Side-chain replacements in a minibinder modelled against a GIY-YIG nuclease family protein

The target was a GIY-YIG nuclease family protein from Gammaproteobacteria.

Target sequence: MNHQNTPAATPWYVYMVRCCDDSLYTGITSDPVRRARQHNGDLVNGARYTRVRRPVTLVFVEAAVNRSAAAKREHAIKSMSRNRKESLVQQSHEVNQLQASANNH

Starting minibinder sequence: ESLAEFRIFFLIAQSQFKNGNLEDLRKYLKKLLKAGKEARSELSASFFSYFLETVKNMRKKLQ

Computed backbone of the complex, before any changes:
Amino acid sequence: MNHQNTPAATPWYVYMVRCCDDSLYTGITSDPVRRARQHNGDLVNGARYTRVRRPVTLVFVEAAVNRSAAAKREHAIKSMSRNRKESLVQQSHEVNQLQASANNH
Amino acid sequence: ESLAEFRIFFLIAQSQFKNGNLEDLRKYLKKLLKAGKEARSELSASFFSYFLETVKNMRKKLQ
């Protein structure tokens, strides 16, 4: 029996948003765009942490092969020092400037 | 929607570029290029120039 017949996984992502108080919130999602809108209150079902720290900006996204991998990566990122988290965010500095002026479609 | 996809593919491609994962970079660069062309009218001229320069650097690493 060939064990290579694995269906394509639903994509999952680890992300960080930067809050108005400069804190970083880490989570996982299958839809980073929708999740960021939820955190900002543009859509329902945000999180209490970000609700009181709006506006928030999506500053880091990393694909994972499945939800379990995303959760493991989320835990690793949450355990990082602030300096290491900022190094991850810095890799996308220019794209993050686009979000600062971006419009919803 | 096209701008949102463009941003996500850009973030993913940058992560793969920084990590040195060239096979995944090649795949996501293709997606990024397509999304960037579709989102062109929503981008400022200065950001589009930055995008093209970034793509140039990614292509150079893939050579």

All structures and binding effects described here were predicted by computation, and none was measured.

The first step, T54→M in the binder's third helix, gave a predicted loss relative to the starting design. Methionine offered a longer, more hydrophobic side chain than threonine, but neither version could be placed reliably on the target, so no contact accounted for the difference. The starting design remained the baseline.

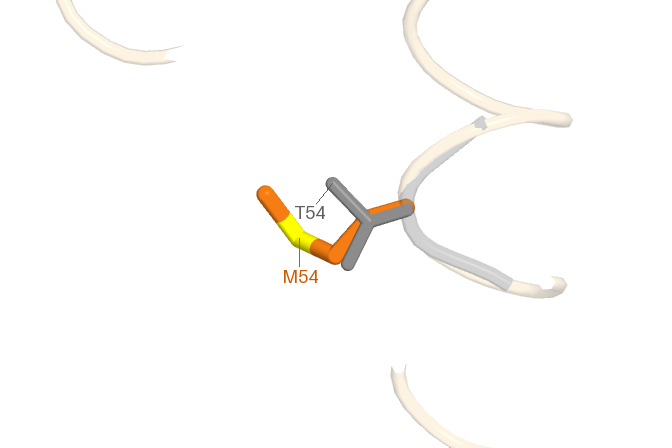
T54→M, with no target residue near enough to draw; close-ups show the old side chain in gray, the new one in orange and target residues in blue. Only one of the repeated predictions is pictured each time, with dashes for its possible hydrogen bonds; the text follows the consensus of the predictions, so the two can differ.

Y50→H, also in the third helix, left predicted binding about the same. A smaller, more polar ring took the place of tyrosine, and the binder's position on the target was as uncertain as before. The replacement was not kept.

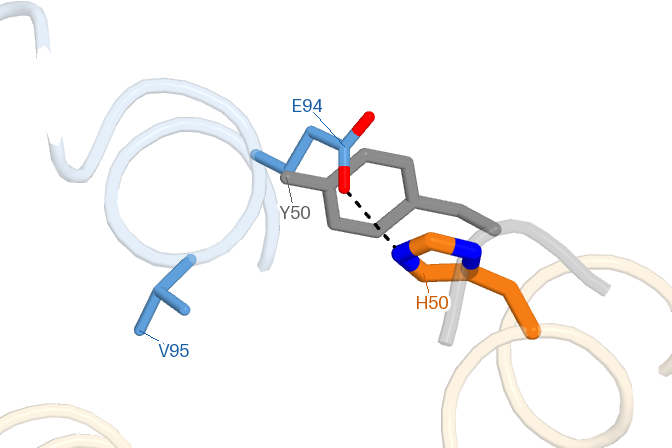
Y50→H, with target residues E94 and V95.

With E5→D in the first helix, predicted binding was improved. The binder now had a credible modelled position, in which D5 formed a salt bridge with R37 on a target helix. Glutamate and aspartate carry the same charge, so the benefit probably lay in geometry: the shorter side chain may have presented its carboxylate to the arginine with less freedom to move. This design became the baseline.

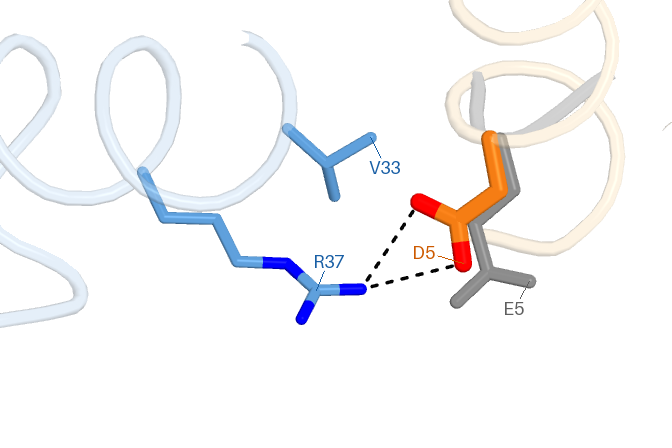
E5→D, with target residues V33 and R37.

Y50→T was inferior by the score. In the new baseline, the binder's Y50 rested against the target's E94, whereas the threonine variant had no dependable placement. A short, branched side chain presumably could not supply the broad surface that the ring had laid against the glutamate. Tyrosine was retained.

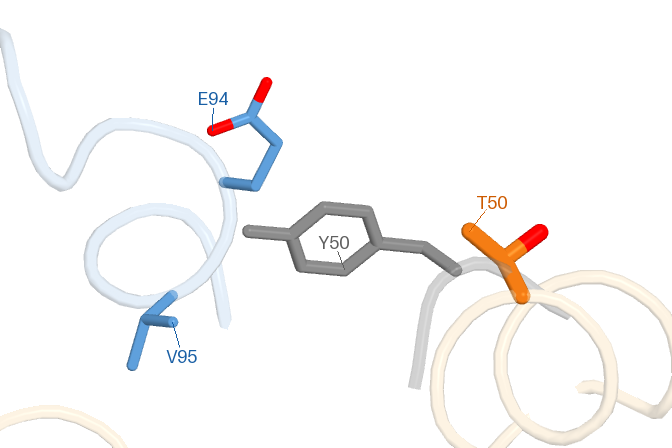
Y50→T, with target residues E94 and V95.

A large predicted loss followed L11→I in the first helix. Leucine had nestled among the target's L58 and V61, both in strands, and V95, in a helix. With isoleucine, the arrangement of the complex became uncertain. The two residues have the same size and similar hydrophobicity, which suggested that shape mattered here. Isoleucine branches closer to the backbone and may have fitted this patch, or its own helix, less well.

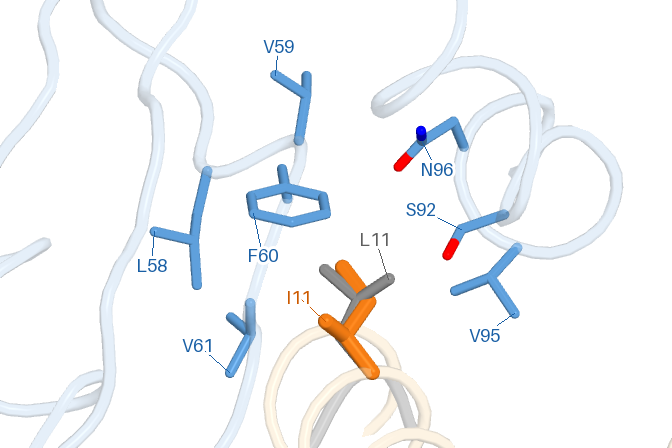
L11→I, with target residues including L58, V61 and V95.

R7→N, one turn earlier in the same helix, sharply reduced predicted binding. The arginine had made hydrogen bonds to the target's L58 backbone and to N96, while also lying against V95 and L98. The asparagine variant could not be positioned with confidence. Its short amide probably could not reproduce those bonds, yet still put a polar group beside hydrophobic target residues.

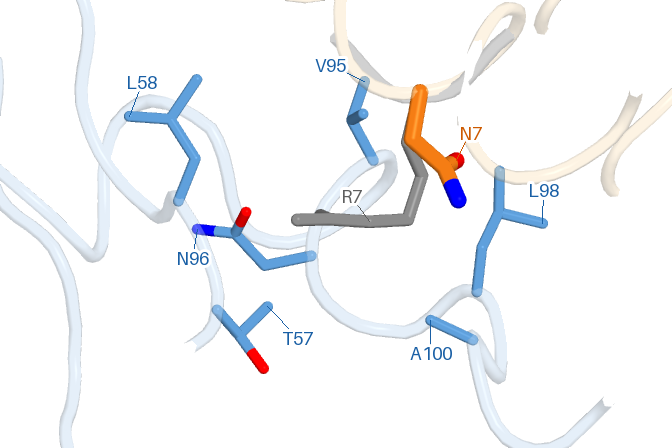
R7→N, with target residues including L58, V95, N96 and L98.

The replacement R7→D was likewise far inferior by the score and left no well-defined complex. Aspartate reversed the charge and could not donate the hydrogen bonds that arginine had made with the target's L58 and N96. A carboxylate near V95 and L98 would also be costly to strip of water, although the similar result with asparagine argued against charge as the sole cause.

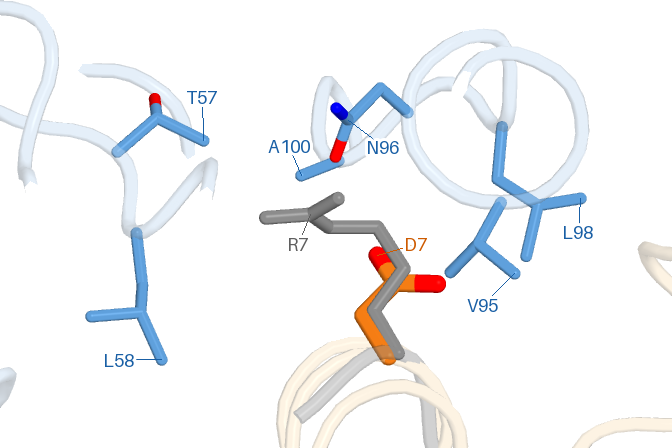
R7→D, with target residues including L58, V95, N96 and L98.

Predicted binding was essentially unchanged by N19→S, toward the end of the first helix. Asparagine and serine each only grazed the target's A63, and exchanging one small polar group for another at so light a contact apparently mattered little. The baseline kept N19.

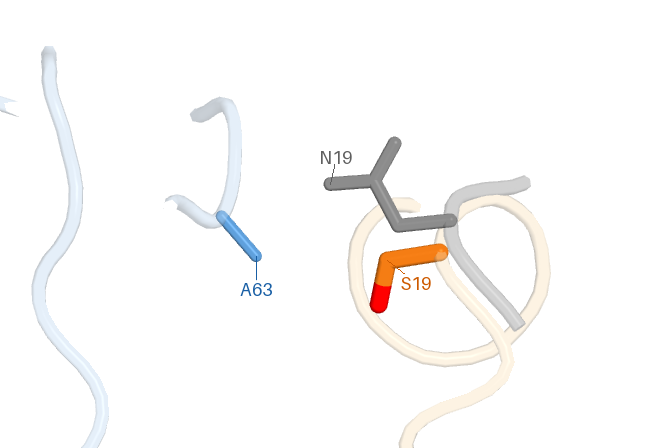
N19→S, with target residue A63.

F10→Y, in the first helix, produced a predicted loss. Both rings lay against the target's V95, so the contacts did not explain the result. One possibility was that tyrosine's hydroxyl gave up some contact with water in these hydrophobic surroundings without finding a partner. Phenylalanine stayed in place.

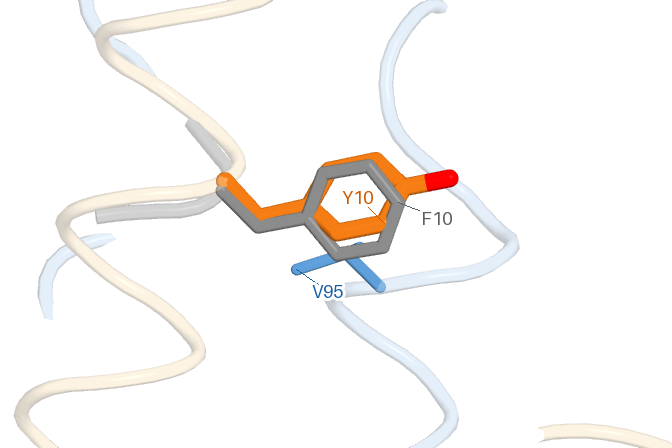
F10→Y, with target residue V95.

For F47→L in the third helix, predicted binding was greatly reduced. The phenylalanine had covered E94 and L98, which lie one turn apart on a target helix, and the leucine variant lacked a reliable placement. Hydrophobic character alone thus seemed insufficient, and the breadth of the ring may have been needed to span both residues.

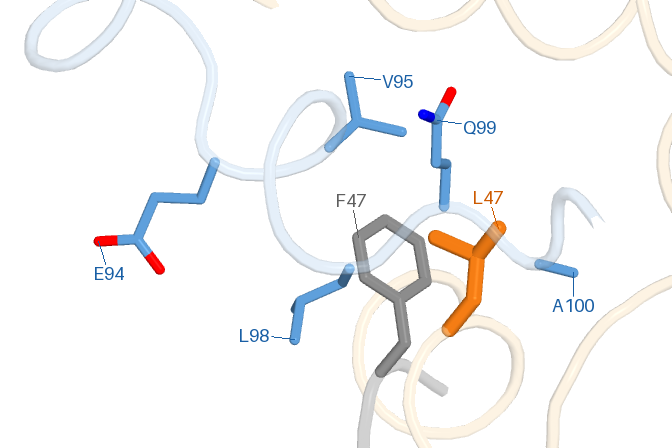
F47→L, with target residues including E94 and L98.

L11→A brought a large predicted loss. The contacts of leucine with the target's L58, V61 and V95 gave way to an uncertain complex, probably because a methyl group could not fill the space among them. Since alanine suits helices well, this result and that for isoleucine together pointed to a need for both the volume and the shape of leucine.

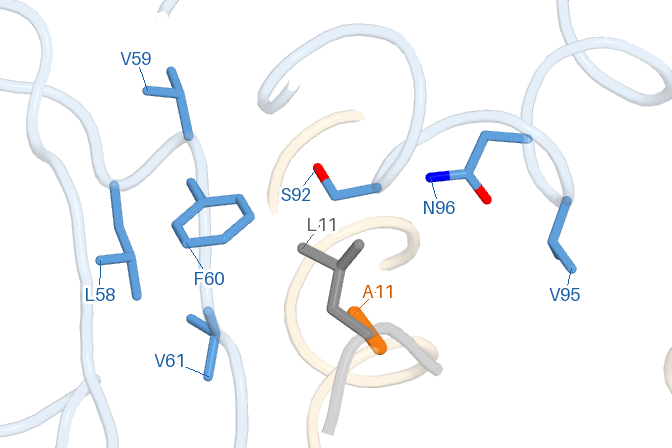
L11→A, with target residues including L58, V61 and V95.

By the score, R7→K was far inferior to the baseline, and the binder again had no trustworthy position. Lysine preserved the positive charge and much of the length, but its single amino group may have been unable to bridge the target's L58 backbone and N96 as arginine had. Positive charge was not in itself enough at this site.

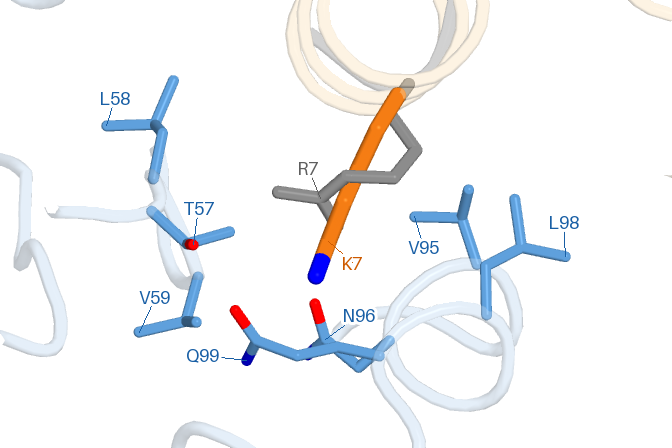
R7→K, with target residues including L58, V95, N96 and L98.

F47→Q also reduced predicted binding by a wide margin. Glutamine could in principle have formed a hydrogen bond with the target's E94, but it offered little nonpolar surface to L98, and no convincing placement emerged. As with leucine, removal of the aromatic ring was the likely cause. The baseline still differed from the start only by E5→D.

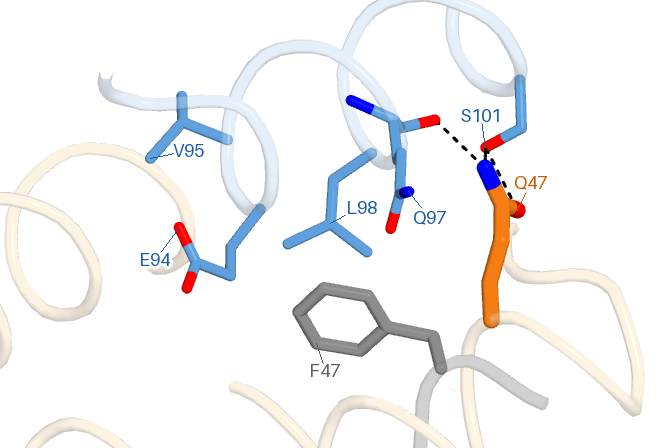
F47→Q, with target residues including E94 and L98.

R7→A gave a predicted gain. Arginine's hydrogen bonds to the target's L58 and N96 disappeared, as did its packing with V95 and L98, and alanine sat against Q99 instead. Elsewhere, the binder's L3, in the first helix, and L43, in a loop, both came into contact with the target's L98. A small, nonpolar, helix-favoring residue may have let these leucines close in. On this reading, arginine had offset its bulk and polarity with specific bonds, asparagine, aspartate and lysine had brought polar groups without that compensation, and alanine avoided the cost. The replacement joined E5→D in the baseline.

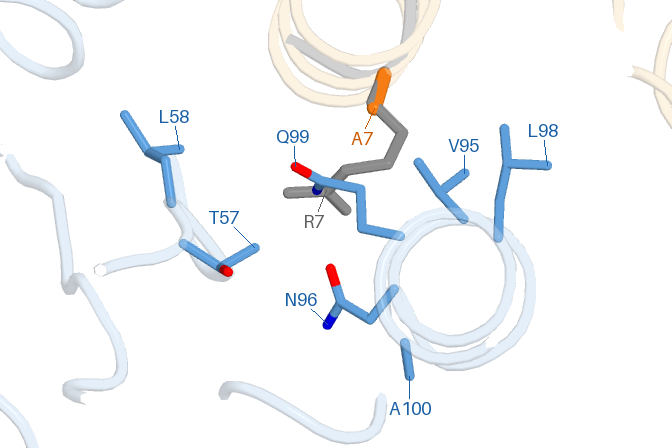
R7→A, with target residues including L58, N96, L98 and Q99.

The outcome of Q14→F, in the first helix, was a large predicted loss. Glutamine had only brushed the target's S92 and V95, and phenylalanine made no consistent target contact. The binder's L11 also lost its packing against the target's V59. The rigid ring may therefore have disturbed the seating of the helix while adding no useful surface. Q14 was retained.

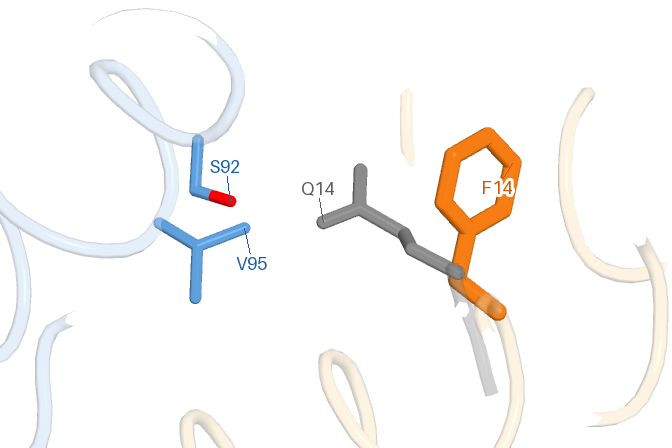
Q14→F, with target residues S92 and V95.

With D24→E in the second helix, predicted binding was greatly improved. Aspartate had scarcely reached P11, in a target loop, whereas glutamate packed against it. The charge was unchanged, so the extra methylene, and perhaps glutamate's greater preference for helices, offered the likeliest explanation. The first helix also gained contacts: the binder's S15 now lay against the target's V61, and N19 packed with the target's A63 while giving up a hydrogen bond to that residue's backbone. The gain may thus have reflected a wider adjustment of the fit. E24 was carried into the baseline.

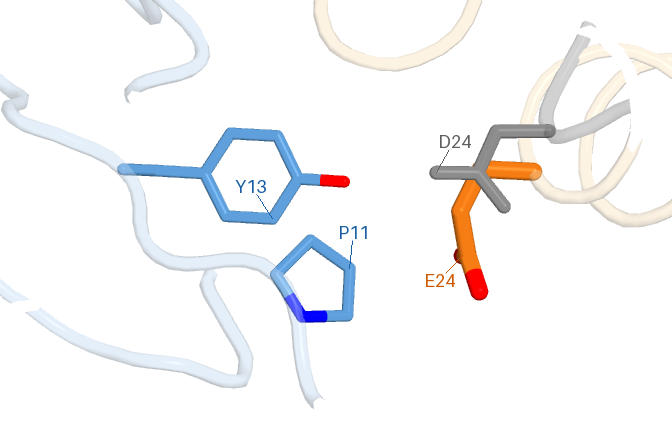
D24→E, with target residues P11 and Y13.

F10→Y, applied to this updated baseline, was far inferior by the score. Phenylalanine had packed against the target's V95, but this time tyrosine held no stable target contact. The contacts of the binder's S15 with V61 and of its F47 with E94 were lost as well. The added hydroxyl had now been unfavorable in two backgrounds, and here it appeared to unsettle both the first and third helices. The replacement was discarded.

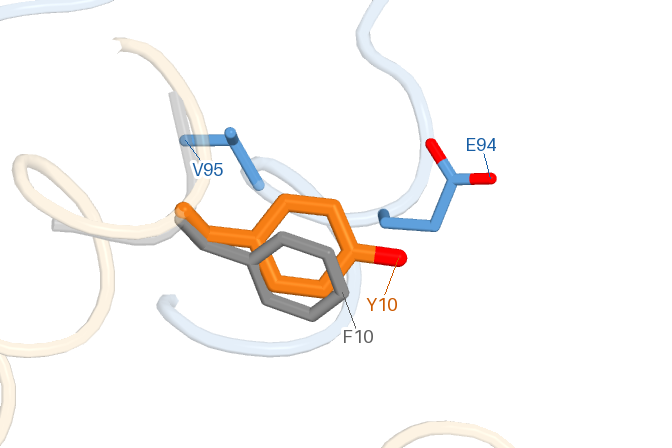
F10→Y, with target residues E94 and V95.

The best design overall carried E5→D + R7→A + D24→E. It was far superior to the starting design by the score, and its interface was predicted with confidence.

Final minibinder sequence: ESLADFAIFFLIAQSQFKNGNLEELRKYLKKLLKAGKEARSELSASFFSYFLETVKNMRKKLQ

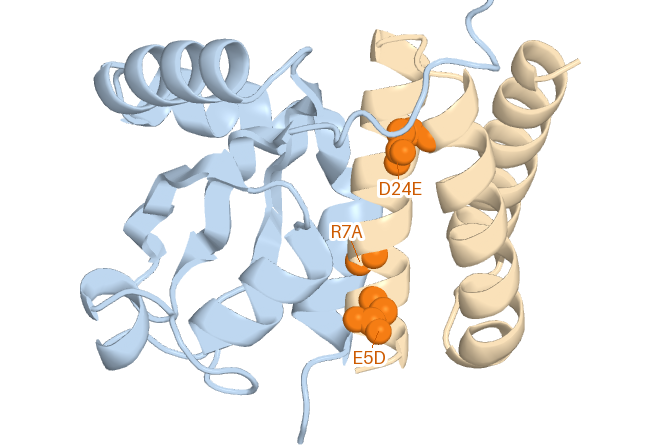
The whole final complex, with the target in pale blue, the binder in pale orange and the side chains that differ from the start as orange spheres.

Taken together, the predictions favored a binder whose first helix laid a largely hydrophobic face across the target's strands and neighboring helices. At its center, binder position 11 called for leucine, which met the target's L58, V59, V61 and V95, and position 10 for phenylalanine against V95. The binder's I8, F9 and I12 extended this face over the target's P32, V33 and Y13, although they were never varied. Alanine was preferred at position 7, against the target's Q99, with the binder's L3, F6 and L43 gathered on L98. From the third helix, the predictions favored aromatic rings: F47 against the target's E94 and L98, and Y50 against E94.

Around this core, the length of the acidic side chains mattered, with aspartate favored at binder position 5 for the salt bridge to the target's R37, and glutamate at position 24 for packing against P11. The binder's S15 and Q16, also never varied, supplied modelled hydrogen bonds to the target's A63 backbone and Y13, respectively, while position 19 had tolerated serine in an earlier baseline. The predictions argued against asparagine, aspartate or lysine at binder position 7, tyrosine at 10, isoleucine or alanine at 11, phenylalanine at 14, and removal of the ring at 47 or 50. In the modelled complex, this target favored closely fitted nonpolar side chains at the center and acidic residues of suitable reach at the edges.